Reading a minibinder interface, one variant at a time

The target was a bacterial Pleckstrin homology domain-containing protein from Mycobacteriales, represented by this sequence: MQTRLRYERWFLPLSVPLGLGPRHSEVRVDDDNLRVRMGWGFAADIPLSSIKGAAPSNRPVTGWGVHGFGGDWLVNGSSRGIVELNIDPKARARVLGVPLPLKRLRISVVEPEALIHALTRP

The starting design was a helical minibinder of 63 residues: SKEFFLSPEGKRLGREIARLARAVFRKNHKSKKKMHQFVSAFNDFLGNGLNIRKFIRDLKALL

Predicted starting complex, target first:
């Protein structure tokens, strides 16, 4: 299963020149991993066995692009289509070129229901 | 306003910020300390209302 991060139009003139735009975004579920990428700003390969929960997010969106703290990262081009993932054991992400822990991830995706279904299948 | 970035001035500013960020990265990518400062500046910008003036100031301090 493969999709992309969801982007709002107003964010493109900022995100695209920064190298965080949709052309280099990826949300892919392989046999063993979820791969998430936003250009050079975020990259993670998360073992499916480590994804303990996947659901629509009901938390307020407080940032744009790549924003986080303490292993809790929001990777979004939109306030809509946010899927929240709980990750245990923690994974590694590269955030703006820096390796950092990943325990919880929110991503804005074009097809949030399809992603959740792919991550919660037996 | 977020719609500012769709204006001609907003688009020009986005390109200028991108050029500045690339210069900072090129200068500092080998320094762990400077790269954590770079990440901190981005995190503040992207999570605190896109304060362009502060972001430019933080990036220039890393040149």
């Amino acid at each position: 299963m493969q999709t992309r991060l969801r982007y709002e139009r107003w964010f493109l003139p900022l995100s695209v020149p920064l190298g965080l735009g949709p052309r280099h975004s990826e949300v892919r579920v392989d046999d063993d991993n979820l791969r998430v990428r936003m250009g050079w700003g975020f990259a993670a390969d998360i073992p499916l066995s480590s994804i303990k929960g996947a659901a629509p997010s009901n938390r307020p969106v407080t940032g744009w692009g790549v924003h986080g703290f303490g292993g809790d990262w929001l990777v979004n081009g939109s306030s809509r289509g946010i899927v929240e993932l709980n990750i245990d054991p923690k994974a590694r992400a590269r955030v703006l070129g820096v390796p950092l822990p990943l325990k919880r991830l929110r991503i804005s995706v074009v097809e949030p229901e399809a992603l959740i279904h792919a991550l919660t299948r037996p | 306003s977020k719609e500012f970035f769709l204006s001609p001035e907003g688009k020009r500013l986005g390109r200028e910020i991108a050029r500045l960020a690339r210069a900072v990265f090129r200068k500092n990518h080998k320094s762990k300390k400077k790269m954590h400062q770079f990440v901190s500046a981005f995190n503040d910008f992207l999570g605190n209302g896109l304060n362009i003036r502060k972001f430019i100031r933080d990036l220039k301090a890393l040149l």

The site was largely hydrophobic. The binder's first two helices lay against a helical stretch of the target carrying Trp10, Pro13, Leu14, Pro17 and Leu18. Its third helix reached the target's Trp40, Leu96 and Val98, and formed hydrogen bonds along the target segment from Trp64 to Gly68.

All structures and binding effects described here were predicted by computation, not measured in a laboratory. Each variant was built from the best design so far, called the parent sequence, and compared with it.

Changing lysine 2 to aspartate and leucine 46 to aspartate produced far weaker predicted binding. The binder's Leu46 had rested against target Trp64 and Val66, with a backbone hydrogen bond to Trp64, whereas aspartate only grazed that loop. Binder position 2 kept target Trp10 but lost Trp64. A charge on a hydrophobic patch was a plausible cause, though the replacements were not tested separately.

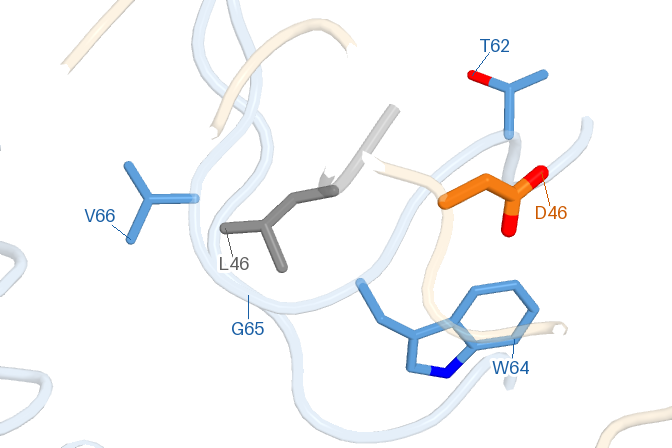
Leucine 46 to aspartate, with the old side chain in gray, the new one in orange, and target Thr62, Trp64, Gly65 and Val66 in blue. These views use one predicted model apiece and draw its polar contacts as dashes; the description keeps to bonds found in a majority of the models.

The outcome of changing glycine 14 to serine was a much more stable modelled complex. In the binder's second helix, glycine had only skimmed target Pro13, Leu14 and Pro17, while serine settled against Leu14. Contacts also appeared farther away, with target Trp40, Val95 and Leu96. Serine may have filled a small gap and made the helix less flexible. This variant became the parent sequence.

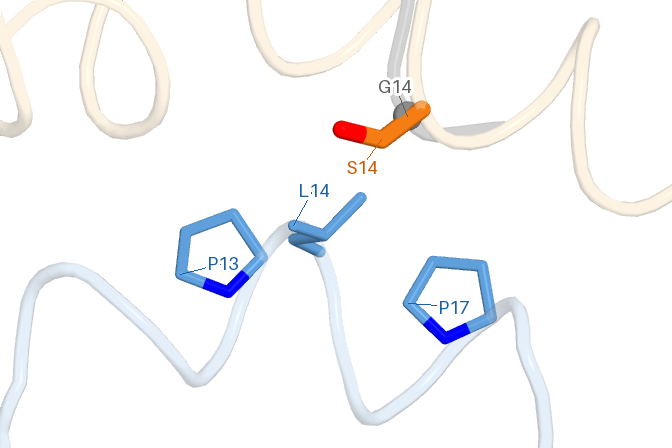
Glycine 14 to serine, beside target Pro13, Leu14 and Pro17.

The interaction made by the phenylalanine 25 to tyrosine variant kept the predicted strength of the parent sequence. Either ring lay against target Trp40, and the added hydroxyl apparently contributed little. The parent sequence stayed as it was.

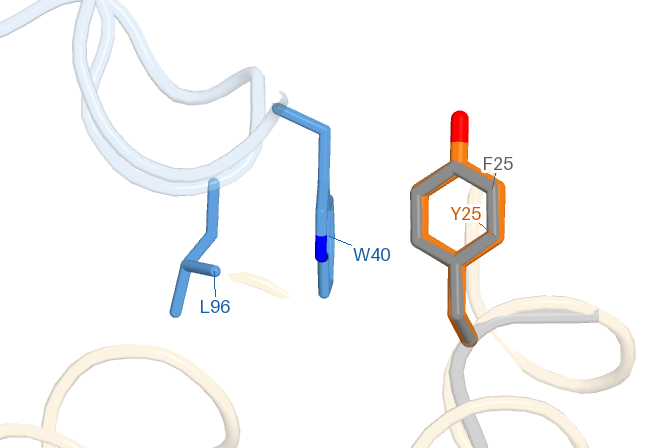
Phenylalanine 25 to tyrosine, with target Trp40 and Leu96.

As a result of changing lysine 2 to isoleucine and phenylalanine 5 to isoleucine, predicted affinity fell sharply. Both original residues, in the binder's first helix, had touched target Trp10, and the phenylalanine also reached Leu14. The variant could not be placed reliably on the target. Losing the broad aromatic face may have mattered, but neither replacement could be blamed alone.

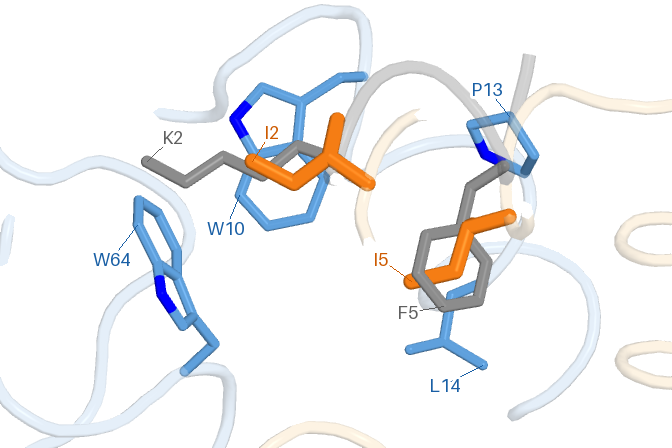
Lysine 2 and phenylalanine 5 each changed to isoleucine, near target Trp10, Pro13, Leu14 and Trp64.

With phenylalanine 42 to aspartate and leucine 46 to asparagine, computed binding came out far weaker than for the parent sequence. These third-helix positions had covered target Leu18 and Leu96, and Trp64 and Val66, respectively. No dependable bound structure emerged. Polar groups are costly to bury without partners, which probably made them a poor match for this surface.

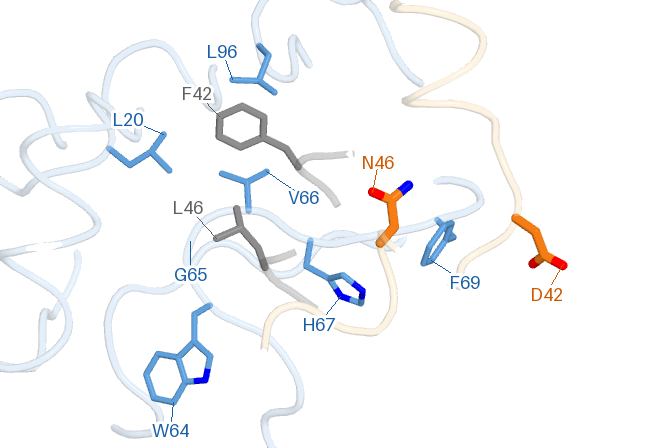
Phenylalanine 42 to aspartate and leucine 46 to asparagine, overlaid on the earlier design's pose near target Leu20, Trp64, Val66 and Leu96.

What the arginine 15 to tryptophan variant did to predicted binding was essentially nothing. The large ring leaned on target Pro17, which arginine had scarcely reached, and binder Ser14 gained a hydrogen bond to the backbone of target Pro13. The extra contacts brought no evident benefit, and arginine stayed.

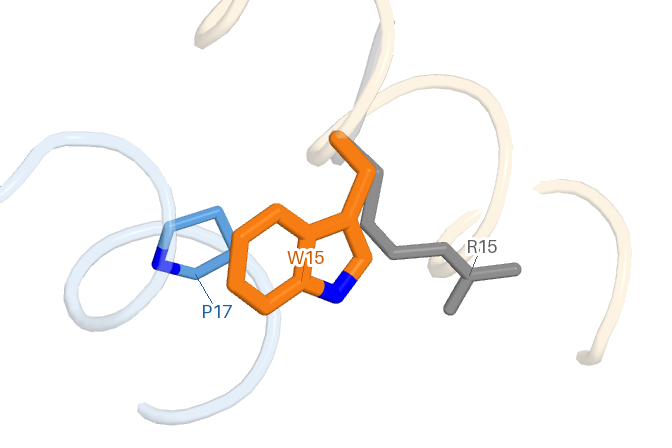
Arginine 15 to tryptophan, next to target Pro17.

Changing leucine 6 to phenylalanine and glycine 47 to serine produced much weaker predicted binding. Binder Leu6 had fitted against target Arg9, Trp10 and Pro13, while binder Gly47 sat just within reach of target Thr62, Gly63 and His67. Both replacements added bulk, so crowding was possible at either site, but the variant's placement was too uncertain to tell.

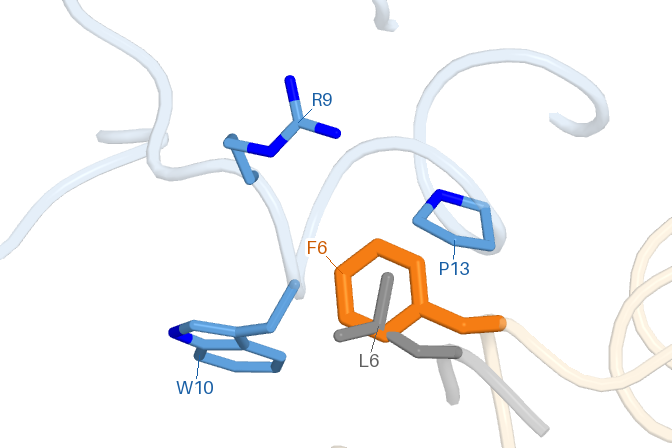
Leucine 6 to phenylalanine, with target Arg9, Trp10 and Pro13.

Pairing phenylalanine 25 to tyrosine with histidine 36 to arginine left the modelled complex about as stable as before. Tyrosine again met target Trp40, while arginine gave up the histidine's contact with target Val98. Since the tyrosine alone had been neutral, that contact seemed dispensable. The pair was not carried forward.

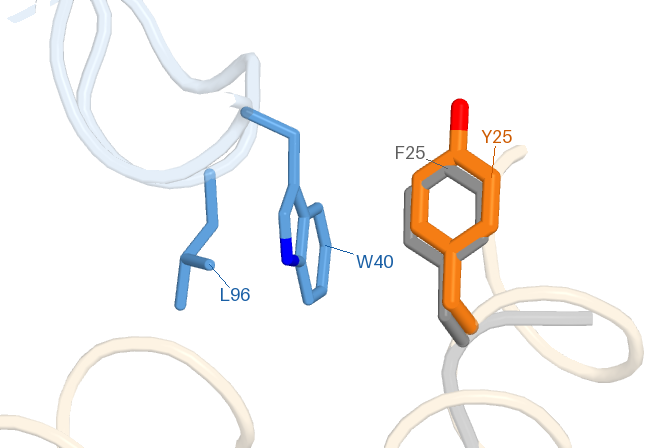
The phenylalanine 25 to tyrosine replacement, beside target Trp40 and Leu96.

The interaction made by the variant with alanine 18 to glycine and phenylalanine 25 to tyrosine gained predicted strength over the parent sequence. Glycine lost most of the alanine's contact with target Pro17 and Leu18, but binder Arg15 now met Pro17 and binder Ile17 met Leu18. Tyrosine stayed on target Trp40. Its earlier neutrality pointed to the glycine, alone or in combination, perhaps because removing a methyl group let neighboring side chains settle closer. Both replacements entered the parent sequence.

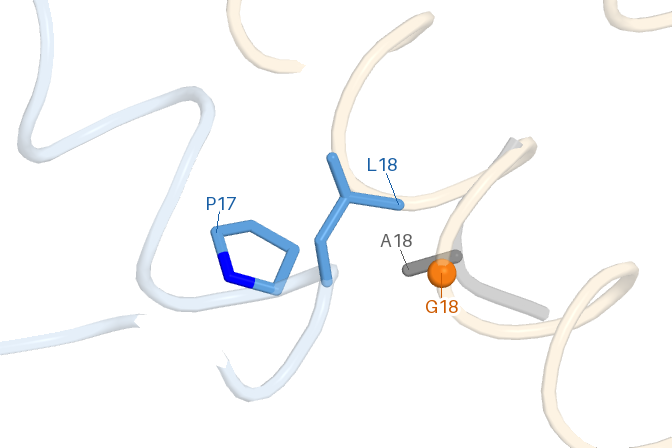
Alanine 18 to glycine, facing target Pro17 and Leu18.

As a result of changing phenylalanine 55 to leucine, predicted affinity decreased. The ring, in the binder's fourth helix, had only brushed target Leu18, and leucine made no lasting target contact. So small a change hardly explained the loss. The phenylalanine may instead have supported the binder's own core, and it was retained.

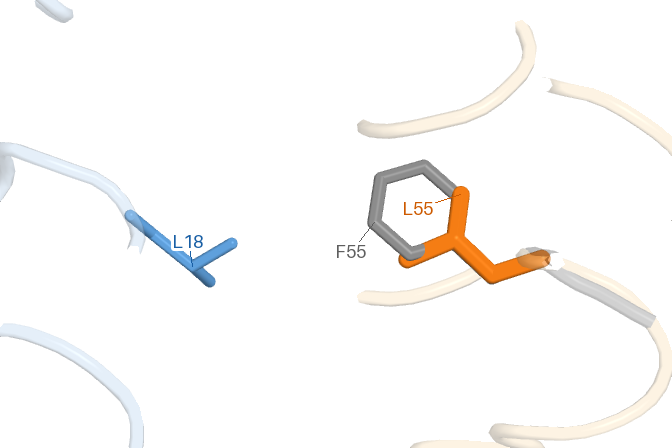
Phenylalanine 55 to leucine, shown with target Leu18.

With phenylalanine 42 to methionine, computed binding came out about equal to that of the parent sequence. Methionine still reached target Leu18 and Leu96, although binder Arg15 and Met35 lost their contacts with target Pro17 and Val98. A flexible hydrophobic chain could apparently stand in for the ring, but the parent sequence kept phenylalanine.

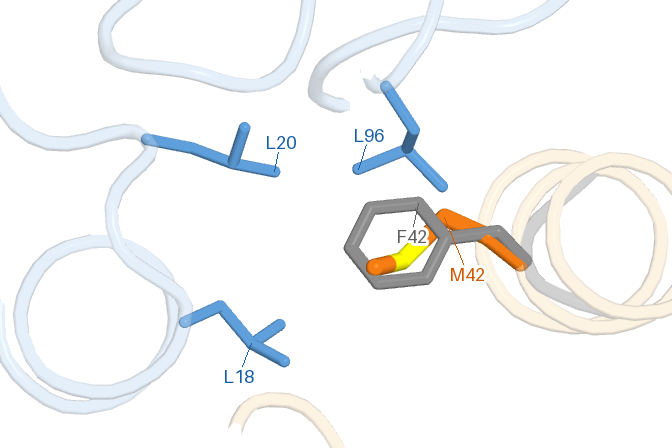
Phenylalanine 42 to methionine, among target Leu18, Leu20 and Leu96.

Changing tyrosine 25 to leucine and phenylalanine 38 to methionine did essentially nothing to predicted binding. Both new side chains still met target Trp40, suggesting that it did not require aromatic partners. Binder position 38 lost target Leu96, and the contacts made by binder Arg15 and Met35 dropped away again. Neither replacement was kept.

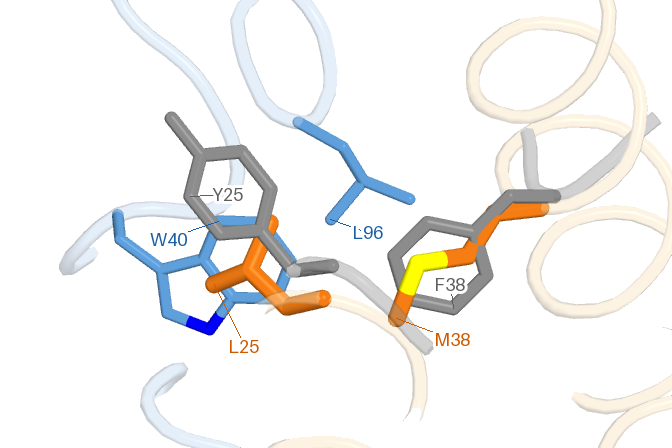
Tyrosine 25 to leucine and phenylalanine 38 to methionine, with target Trp40 and Leu96.

What asparagine 43 to aspartate produced was unaltered binding in the prediction. Both side chains lay against target His67 and hydrogen-bonded to the backbone of Gly68. Aspartate added a hydrogen bond to that histidine, and binder Leu46 picked up target Gly65. The cost of stripping water from a charged group may have offset these gains. Asparagine remained.

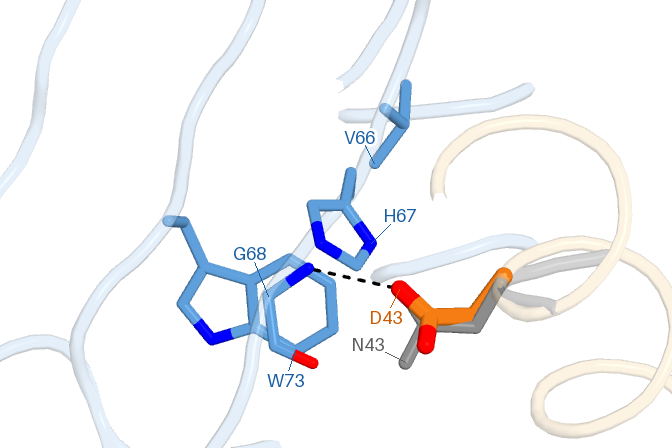
Asparagine 43 to aspartate, near target Val66, His67, Gly68 and Trp73.

The outcome of changing arginine 22 to isoleucine and glycine 47 to phenylalanine was a far less stable modelled complex. Isoleucine could not reproduce the arginine's hydrogen bond to the backbone of target Pro17. The new ring reached target Thr62 and His67, but neighboring binder Leu46 lost its backbone hydrogen bond with target Trp64 and its contact with Val66. The missing arginine, a ring wedging the surfaces apart, or both could have been responsible.

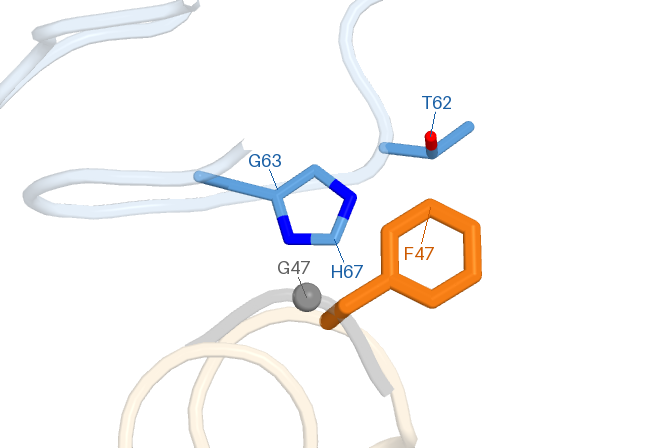
Glycine 47 to phenylalanine, beside target Thr62, Gly63 and His67.

The variant with lysine 2 to glutamate and phenylalanine 42 to tyrosine kept the predicted interaction strength of the parent sequence. Glutamate held target Trp10 but lost Trp64. Tyrosine preserved the ring's contacts, added target Leu20 and hydrogen-bonded to the backbone of target Leu18. Elsewhere, binder Phe45 and Phe55 gained contacts while binder Leu6, Arg15 and Tyr25 lost some. The trade appeared even, and the parent sequence was unchanged.

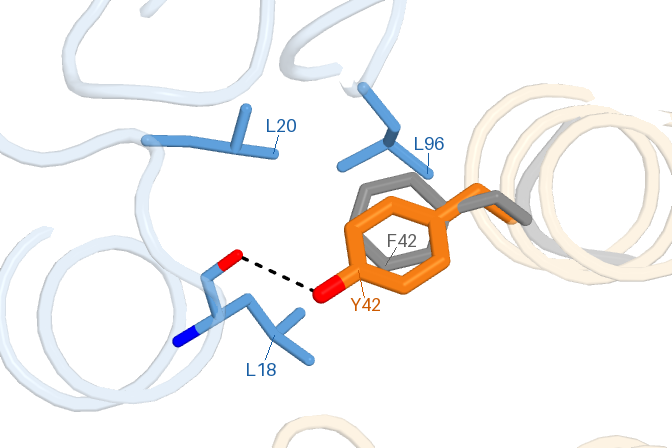
Phenylalanine 42 to tyrosine, among target Leu18, Leu20 and Leu96.

As a result of changing phenylalanine 42 to isoleucine and leucine 46 to valine, predicted affinity dropped steeply. The original residues had spanned target Leu18, Leu96, Trp64 and Val66, and the variant had no trustworthy bound arrangement. Hydrophobicity alone was apparently not enough. Both new side chains were shorter and branched next to the backbone, which may have limited their reach or suited the helix poorly.

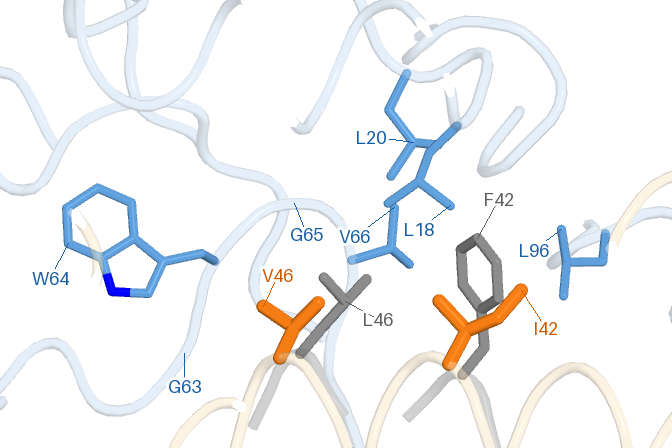
Phenylalanine 42 to isoleucine and leucine 46 to valine, overlaid on the earlier design's pose near target Leu18, Trp64, Val66 and Leu96.

With isoleucine 17 to alanine and alanine 21 to methionine, computed binding came out stronger than for the parent sequence. Binder position 17 largely let go of target Leu18, while methionine, a helical turn along, bridged that leucine and target Trp40, which the old alanine had hardly reached. Binder Phe42 traded target Leu18 for Val66 and Val95, and binder Ser14 gained target Pro17. Moving bulk along the helix seemed to improve the fit, though the credit belonged to the pair. Both replacements were kept.

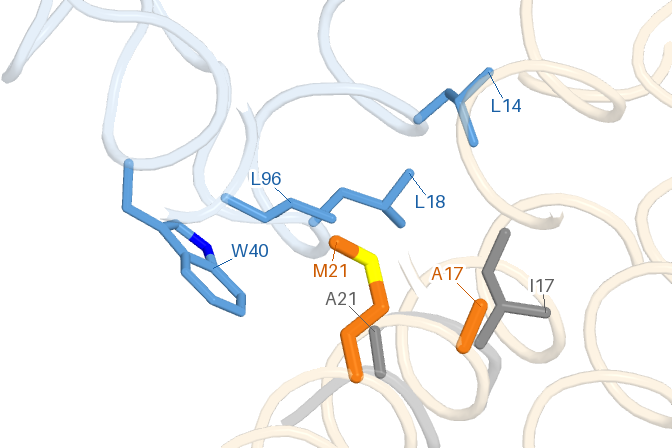
Isoleucine 17 to alanine and alanine 21 to methionine, with target Leu14, Leu18, Trp40 and Leu96.

That variant was the best overall, with far stronger predicted binding than the starting design and a confidently modelled interface. It carried Ser14, Ala17, Gly18, Met21 and Tyr25: SKEFFLSPEGKRLSREAGRLMRAVYRKNHKSKKKMHQFVSAFNDFLGNGLNIRKFIRDLKALL

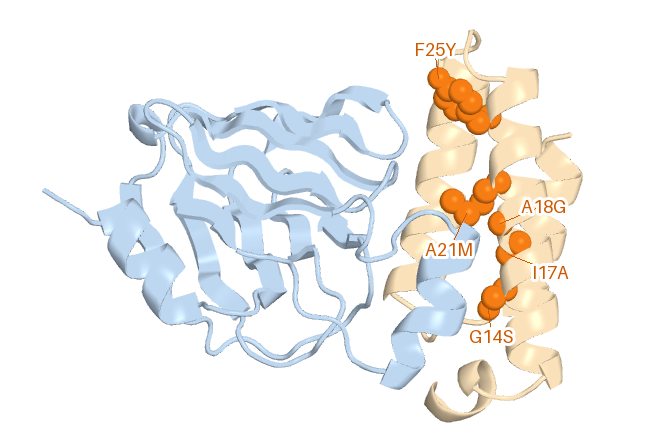
The final complex, with the target in pale blue, the binder in pale orange and the side chains that differ from the start as orange spheres.

Against this target, the predictions favored a closely fitted hydrophobic face. On the binder's second helix, that meant small residues at 14, 17 and 18 opposite the target's Leu14, Pro17 and Leu18, with serine preferred to glycine at 14. Alongside them, it meant methionine at 21 and a sizeable, mostly nonpolar residue at 25 against target Trp40. On the third helix, binder position 42 accepted phenylalanine, methionine or tyrosine, 38 accepted phenylalanine or methionine, and 43 accepted asparagine or aspartate to bond with the target backbone. Binder Leu46 covered target Trp64 and Val66, while binder Phe5 and Leu6 covered the patch around target Trp10.

The predictions disfavored shrinking binder Phe55 to leucine, and every variant that put a polar or shorter residue at 46. They also went against variants that enlarged binder Gly47 or replaced Phe5, Leu6 or Arg22. Apart from position 55, those warnings came from paired replacements, so the cautious choice was to preserve all of these residues and adjust the fit along the second helix.